Biochemist: The target is a PRC-barrel domain containing protein from Streptomyces: MTYRAGVWVFDRASGRVGKVLRDGEGPDRVLIMSASGIAWQAEAVGLRLATPAERASADDGRVEG

The starting binder is a nanobody: QVQLQESGGGLVQAGGSLRLSCAASGRTSSTYQMGWFRQAPGKEREFVATVLLSDGLMVYADFVKGRFTLSRDNAKNMVYLQMNSLKPEDTAVYYCGASANKLLVIPERYYDYWGQGTQVTVSS

Folding the sequences together gives this model.
Amino acid sequence: MTYRAGVWVFDRASGRVGKVLRDGEGPDRVLIMSASGIAWQAEAVGLRLATPAERASADDGRVEG
Amino acid sequence: QVQLQESGGGLVQAGGSLRLSCAASGRTSSTYQMGWFRQAPGKEREFVATVLLSDGLMVYADFVKGRFTLSRDNAKNMVYLQMNSLKPEDTAVYYCGASANKLLVIPERYYDYWGQGTQVTVSS
Repeated sequence: MTYRAGVWVFDRASGRVGKVLRDGEGPDRVLIMSASGIAWQAEAVGLRLATPAERASADDGRVEG
Repeated sequence: QVQLQESGGGLVQAGGSLRLSCAASGRTSSTYQMGWFRQAPGKEREFVATVLLSDGLMVYADFVKGRFTLSRDNAKNMVYLQMNSLKPEDTAVYYCGASANKLLVIPERYYDYWGQGTQVTVSS
């Protein structure tokens, strides 16, 4: 499954919500950025579209650490 | 702890190119990413590009649009910003920043160390 840049997704592996920036390193990877400006790479298979509620609370989706 | 030294700035005509360098020294073992920001007079410091030093994963600001290329030389603790197709609006002081975050971070508040900056001036 391929996601366009700008689409909000939920990453099942990390439990995080963020916006797709671009394809990640390799064919099955996606680069995602939280509302707080932290970016991470996720497996495309583990993503789904964020719900309206999740998207509405995206400012709370920051990555700890 | 960590010292950053930028170089490569200068005066160039619009359409020209410059290559900025940033050398990291000191206690670099806990520095996981290095990036570039810029600040024009009267403006806030603006994100340009960053790279995770472990795997080379990179993010660029939207305004870059393929004109700038970030690269690294791990053996020398260096990152470089190749700046092509320069425009007068690229005129700014360019700063190298370093972060202990293991994930890519874009806002300047996540960067722990900064260089003194190098001036880039693009004339029309």

Where do they meet?

Structural biologist: The target offers strand residues, including Arg16, Leu21, Arg22, Leu31, Met33 and Gly37 through Gln41, plus loop residues Glu25, Ala35 and Ser36. The nanobody engages through its CDR2 and CDR3 loops. Numbering is sequential along each chain, not an antibody scheme. All structures and binding changes here are computed predictions, not experimental observations.

Biochemist: The starting design is our baseline. Its Leu104 packs against target Ala39 and shares a backbone hydrogen bond with it, while its Pro107 rests on target Gly37. What happens to affinity with Leu104His and Pro107Val?

Structural biologist: Predicted affinity falls, so the baseline stays. The mutant cannot be placed reliably, but a polar ring at 104 or the loss of proline's rigidity might unsettle CDR3.

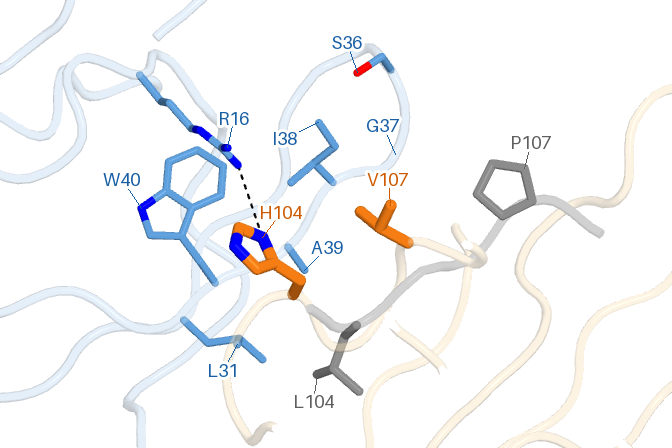
Leu104His and Pro107Val near target Gly37, Ile38 and Ala39, with old side chains gray, new ones orange and target residues blue. Dashes in these pictures mark polar contacts in a single prediction; only those that persist from model to model count as bonds in the text.

Biochemist: Binder Leu57 lies against target Glu25 and Gln41, and binder Asn101 has no steady contact. Does binding rise after Leu57His and Asn101Tyr?

Structural biologist: No, it is predicted to fall, and neither mutation is kept. No dependable structure emerges. Histidine may pack less well than leucine, though the tyrosine could also be responsible.

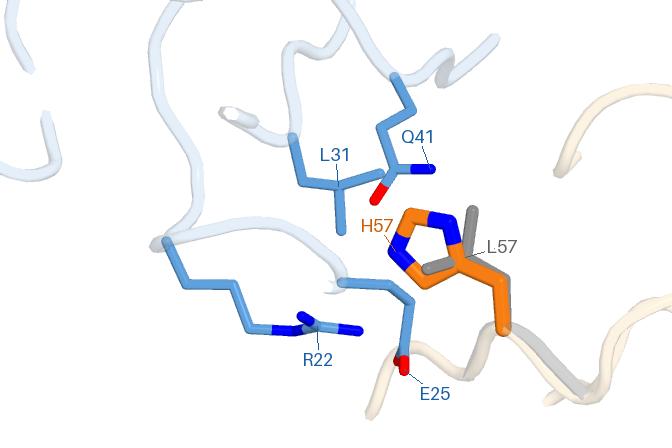
Leu57His overlaid on the baseline pose, near target Glu25, Leu31 and Gln41.

Biochemist: Binder Met58 makes a backbone hydrogen bond to target Arg22, and Leu104 pairs with target Ala39. How do Met58Asp and Leu104Val look for binding?

Structural biologist: Unremarkable, with predicted binding about unchanged, so the baseline stands. The new contacts are uncertain. Backbone bonds may tolerate these swaps, or opposing effects may cancel.

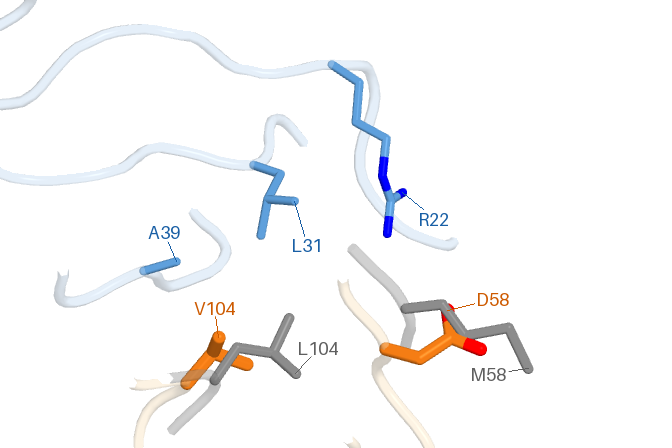
Met58Asp and Leu104Val with target Arg22, Leu31 and Ala39.

Biochemist: The binder's Leu103 and Leu104 sit against target Ile38 and Ala39, respectively. Can a mutant with Leu103Glu and Leu104Ile out-bind the baseline?

Structural biologist: Yes, it is predicted to, and it becomes the baseline. Glu103 forms a salt bridge with target Arg16 while still touching Ile38, and Ile104 keeps the backbone bond and packing with Ala39. Glutamate's methylenes can cover a nonpolar neighbor while its carboxylate reaches a positive charge. That plausibly explains the gain, although isoleucine's preference for extended backbones may contribute.

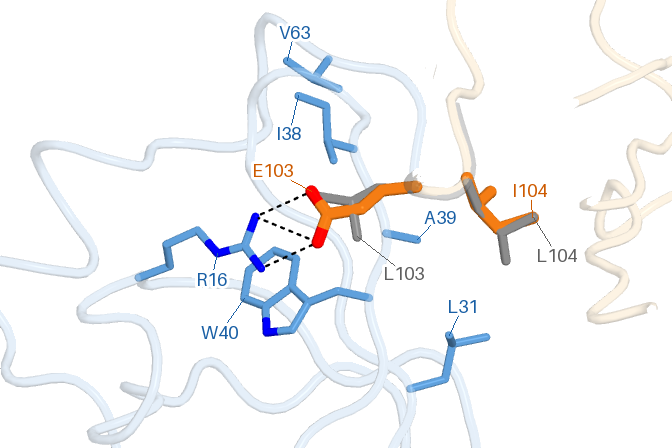
Leu103Glu and Leu104Ile with target Arg16, Ile38 and Ala39.

Biochemist: Here binder Leu57 touches target Glu25 and Gln41, and Ile106 shares a backbone hydrogen bond with target Gly37. Is the mutant with Leu57Ile and Ile106Val a stronger binder?

Structural biologist: Yes, stronger by prediction, and both mutations enter the baseline. Ile57 adds target Leu31 to its contacts. Val106 retains the backbone bond and nestles against target Met33 and Gly37, although binder Arg109 loses its hydrogen bond to the target's Ser36 backbone. A better nonpolar fit at either position may outweigh that loss.

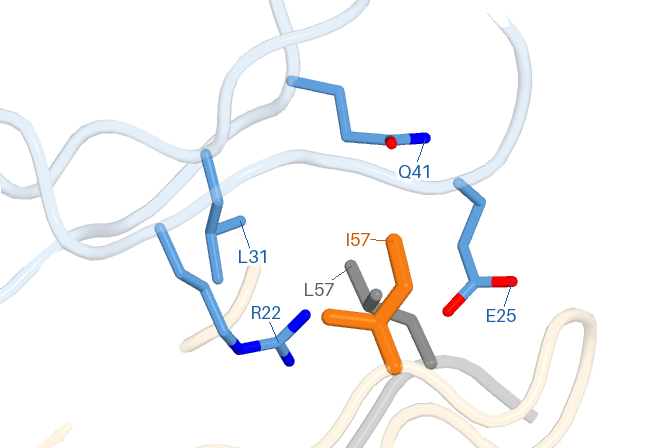
Leu57Ile with target Glu25, Leu31 and Gln41.

Biochemist: Binder Ile104 pairs with target Ala39, while Tyr110 only grazes target Ile38. What happens to affinity with Ile104Pro and Tyr110Lys?

Structural biologist: Computed affinity falls, and the baseline is retained. The binder adopts a different pose, with no steady contact from Pro104 and with Lys110 just brushing target Ser36, Ile38 and Glu64. Proline lacks an amide hydrogen and restricts the backbone, so it probably disrupts the pairing with Ala39.

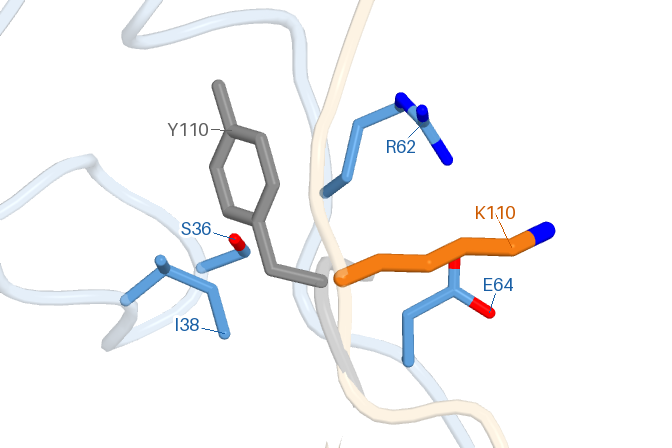
Tyr110Lys near target Ser36, Ile38 and Glu64, with the baseline binder overlaid on the mutant's pose.

Biochemist: Binder Pro107 rests on target Gly37, near Tyr110's light contact with target Ile38. Does binding rise after Pro107Ala and Tyr110Trp?

Structural biologist: No, predicted binding falls sharply, and both are dropped. Without a trustworthy pose, I can only suggest that alanine loosens the loop or that tryptophan is too bulky.

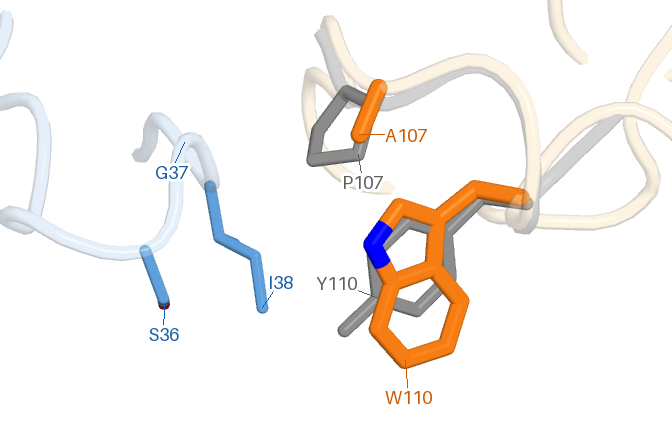
Pro107Ala and Tyr110Trp overlaid on the baseline pose, beside target Ser36, Gly37 and Ile38.

Biochemist: At those same contacts with target Gly37 and Ile38, how do Pro107Leu and Tyr110Ala look?

Structural biologist: Very poor; modelled binding deteriorates greatly, so the baseline holds. The geometry is unresolved. Tyrosine may matter more than its light contact suggests, but proline is also removed, so the effects cannot be separated.

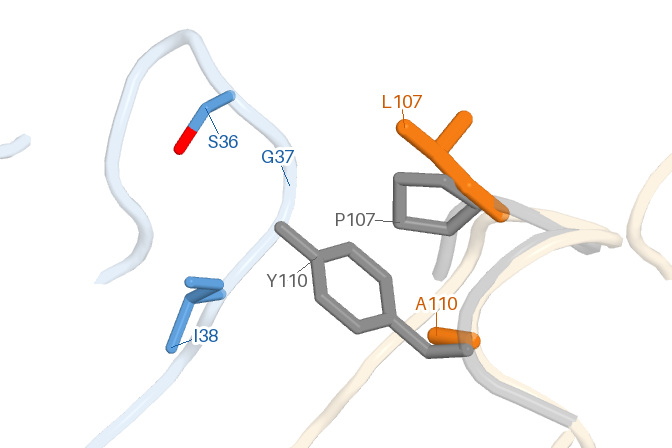
Pro107Leu and Tyr110Ala superimposed on the baseline pose, beside target Ser36, Gly37 and Ile38.

Biochemist: Binder Val59 packs against target Leu21, and Arg109 now only skims target Ser36. Can a mutant with Val59Ser and Arg109Thr out-bind the baseline?

Structural biologist: No, it is predicted to fall far short and is set aside. Its contacts cannot be assigned, though small, polar serine would probably cover Leu21 less well than valine.

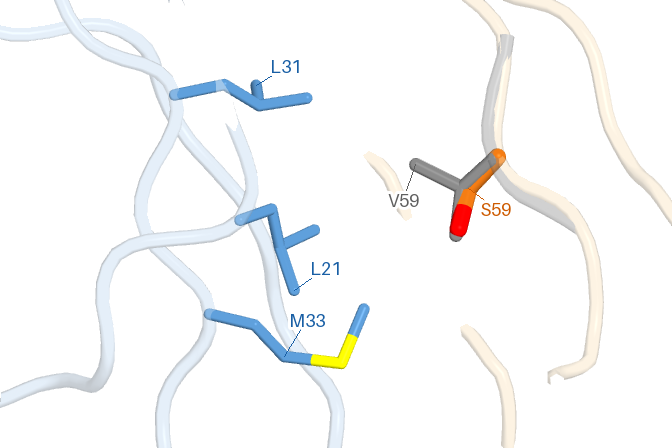
Val59Ser overlaid on the baseline pose, near target Leu21, Leu31 and Met33.

Biochemist: Binder Glu103 bridges to target Arg16 and touches Ile38, which binder Tyr110 also grazes. Is the mutant with Glu103Ile and Tyr110Trp stronger?

Structural biologist: No, it is expected to be much weaker, and the baseline stays. There is no reliable pose, but isoleucine cannot form the salt bridge. Tryptophan at 110 has appeared in another steep decline, so it may share the blame.

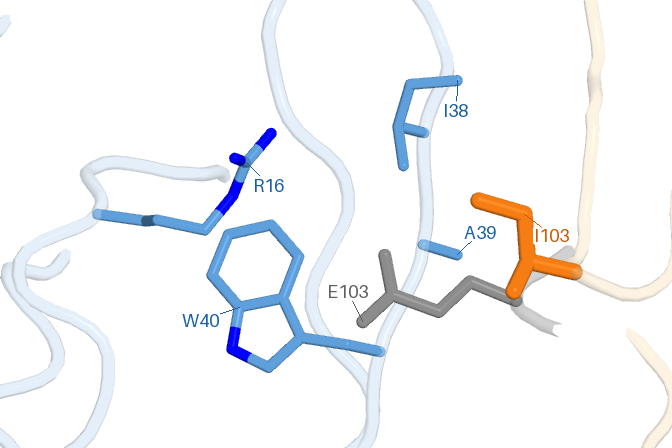
Glu103Ile with target Arg16, Ile38, Ala39 and Trp40.

Biochemist: Binder Ile57 contacts target Glu25, Leu31 and Gln41, while Val106 meets target Met33 and Gly37. What happens to affinity with Ile57Thr and Val106Ile?

Structural biologist: Predicted affinity falls steeply, so neither is kept. Thr57 has no steady contact. Ile106 keeps the backbone bond to Gly37 and packs against target Met33 and Ala39, while binder Arg109 and Tyr110 gain hydrogen bonds to the target's Ser36 backbone. Since earlier baselines accommodate Ile106, lost packing at 57 seems the likelier cause. Extra hydrogen bonds do not guarantee a better design.

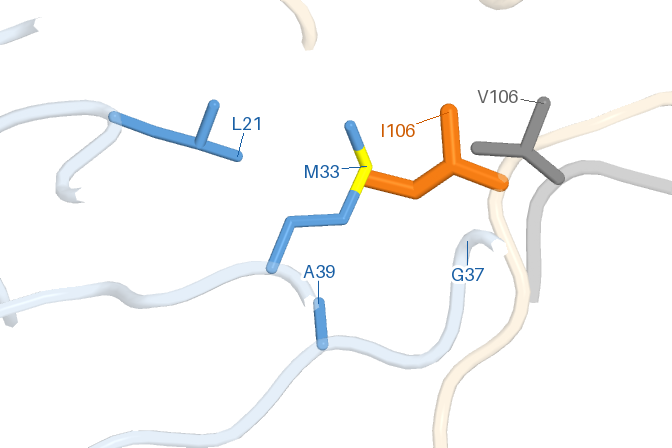
Val106Ile with target Met33, Gly37 and Ala39.

Biochemist: Binder Val59 leans on target Leu21, and Ile104 on target Ala39. Does binding rise after Val59Ile and Ile104Trp?

Structural biologist: No, computed binding drops heavily, leaving the baseline in place. The mutant has no convincing placement. Both side chains grow, tryptophan especially, so crowding is a reasonable guess.

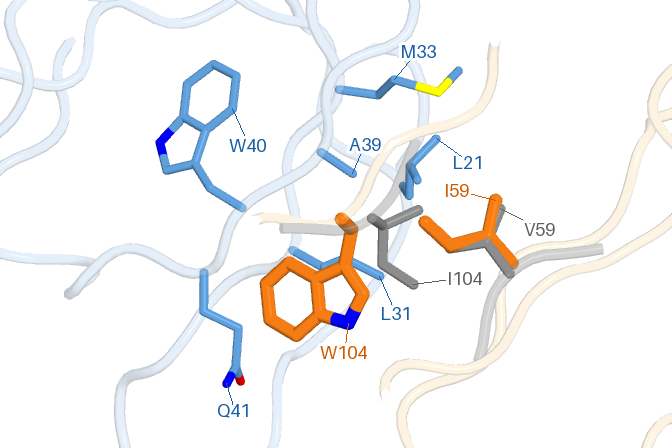
Val59Ile and Ile104Trp with target Leu21, Leu31, Met33 and Ala39.

Biochemist: How do Val59Lys and Ile104Phe look, again at the contacts with target Leu21 and Ala39?

Structural biologist: Poor; predicted binding deteriorates severely, and the pair is discarded. The structure is uncertain, but lysine would bring charge to a nonpolar contact, and phenylalanine might obstruct the backbone pairing.

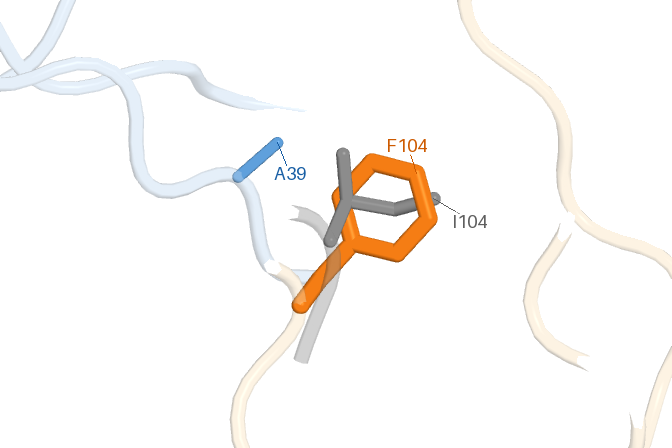
Ile104Phe overlaid on the baseline pose, beside target Ala39.

Biochemist: Binder Met58 has its backbone bond to target Arg22, next to Val59 on target Leu21. Can a mutant with Met58Tyr and Val59Asp out-bind the baseline?

Structural biologist: No, it falls far short in the prediction and is not adopted. No clear pose shows why, although burying aspartate against leucine would probably carry a high desolvation cost.

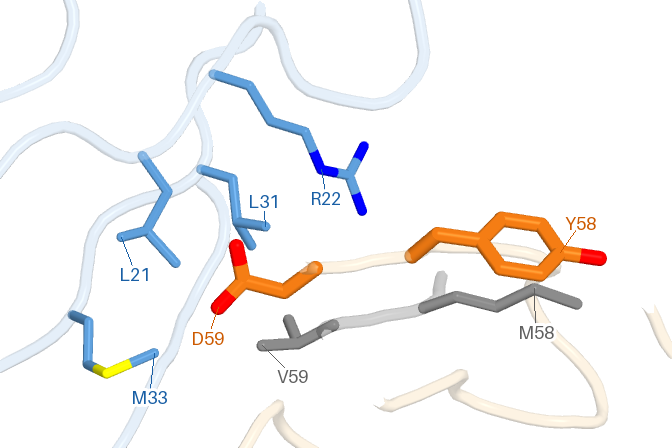
Met58Tyr and Val59Asp with target Leu21, Arg22, Leu31 and Met33.

Biochemist: Binder Thr31, in CDR1, has no steady contact, and Pro107 rests on target Gly37. Is the mutant with Thr31Ile and Pro107Lys stronger?

Structural biologist: Yes, it is predicted to be stronger and becomes the baseline. Ile31 still makes no steady contact. Lys107 packs along target Ser36 and Gly37 and hydrogen-bonds to the Ala35 backbone. Binder Arg109 and Tyr110 both gain bonds to the Ser36 backbone, and Tyr110 packs against that residue too. Lysine's long chain and polar tip may suit this loop's exposed backbone, although a contribution from Ile31 cannot be excluded.

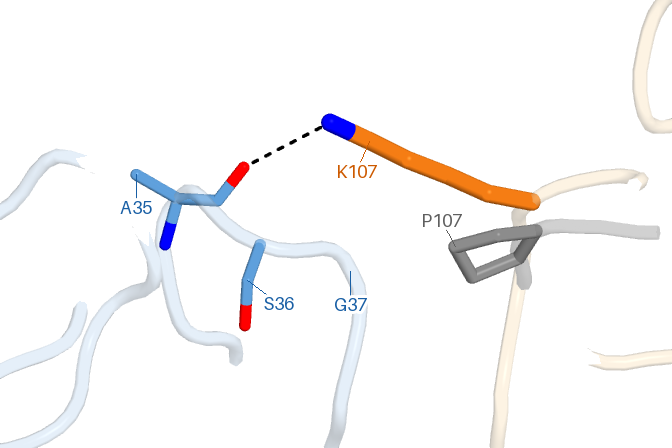
Pro107Lys with target Ala35, Ser36 and Gly37.

Biochemist: With binder Lys107 along target Ala35 to Gly37, and Val59 on target Leu21, what happens to affinity after Val59Met and Lys107Leu?

Structural biologist: Modelled affinity falls sharply, so the baseline stands. The new contacts are unresolved. Leucine has no side-chain hydrogen bond donor, and methionine may be too long for valine's place.

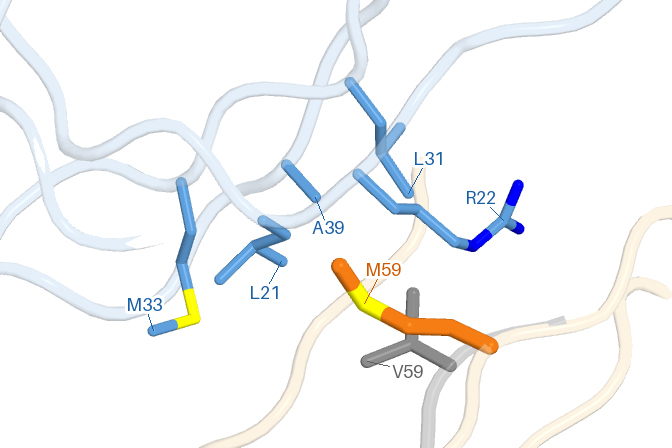
Val59Met with target Leu21, Leu31 and Met33.

Biochemist: Binder Ile57 now touches target Glu25 and Gln41. Binder Tyr110 lies along target Ser36, Gly37 and Ile38, bonding to the Ser36 backbone. Does binding rise after Ile57Tyr and Tyr110Phe?

Structural biologist: No, it is predicted to fall a long way, and neither is kept. The pose is unreliable, but phenylalanine lacks the hydroxyl that probably makes that bond, and tyrosine may crowd position 57.

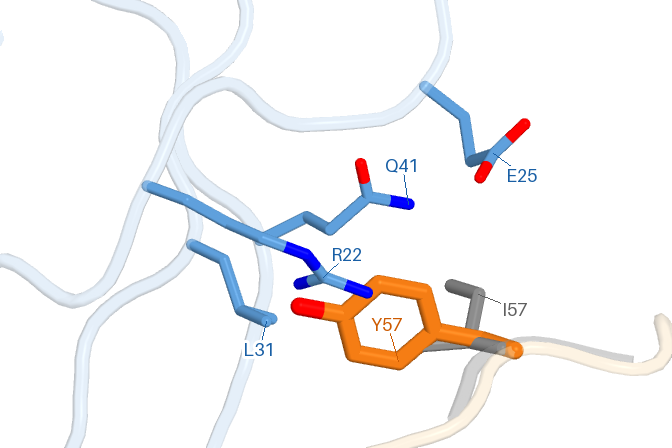
Ile57Tyr overlaid on the baseline pose, near target Glu25, Leu31 and Gln41.

Biochemist: Which design comes out best overall?

Structural biologist: The one carrying Thr31Ile, Leu57Ile, Leu103Glu, Leu104Ile, Ile106Val and Pro107Lys. Its predicted binding is far better than the starting design's, with moderate confidence in the interface. Its sequence is: QVQLQESGGGLVQAGGSLRLSCAASGRTSSIYQMGWFRQAPGKEREFVATVLLSDGIMVYADFVKGRFTLSRDNAKNMVYLQMNSLKPEDTAVYYCGASANKEIVVKERYYDYWGQGTQVTVSS

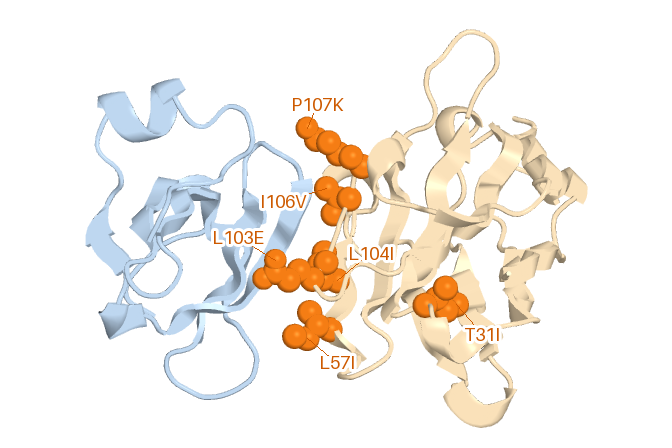
The final complex, with the target pale blue, the binder pale orange and side chains that differ from the start as orange spheres.

Biochemist: What does this target want from a binder?

Structural biologist: The predictions favor a CDR3 whose backbone pairs with target Ala39 and Gly37 through compact aliphatic residues, isoleucine at 104 and valine at 106. Polar contacts flank that pairing: binder Glu103 meets target Arg16, while binder Lys107, Arg109 and Tyr110 hydrogen-bond to the backbone of target Ala35 and Ser36. In CDR2, they favor isoleucine at 57 against target Glu25 and Gln41, a backbone bond from 58 to target Arg22, and valine at 59 against target Leu21.

They disfavor polar or aromatic residues at binder position 57, proline or aromatic rings at 104, and alanine, valine or leucine at 107. Every mutant replacing Val59, Glu103 or Tyr110 also fares worse. Because the mutations come in pairs, each single-position preference remains an inference. Together they point to snug aliphatic packing around intact backbone bonds, an acid facing the target's Arg16, and hydrogen bond donors facing its Ala35 and Ser36 loop.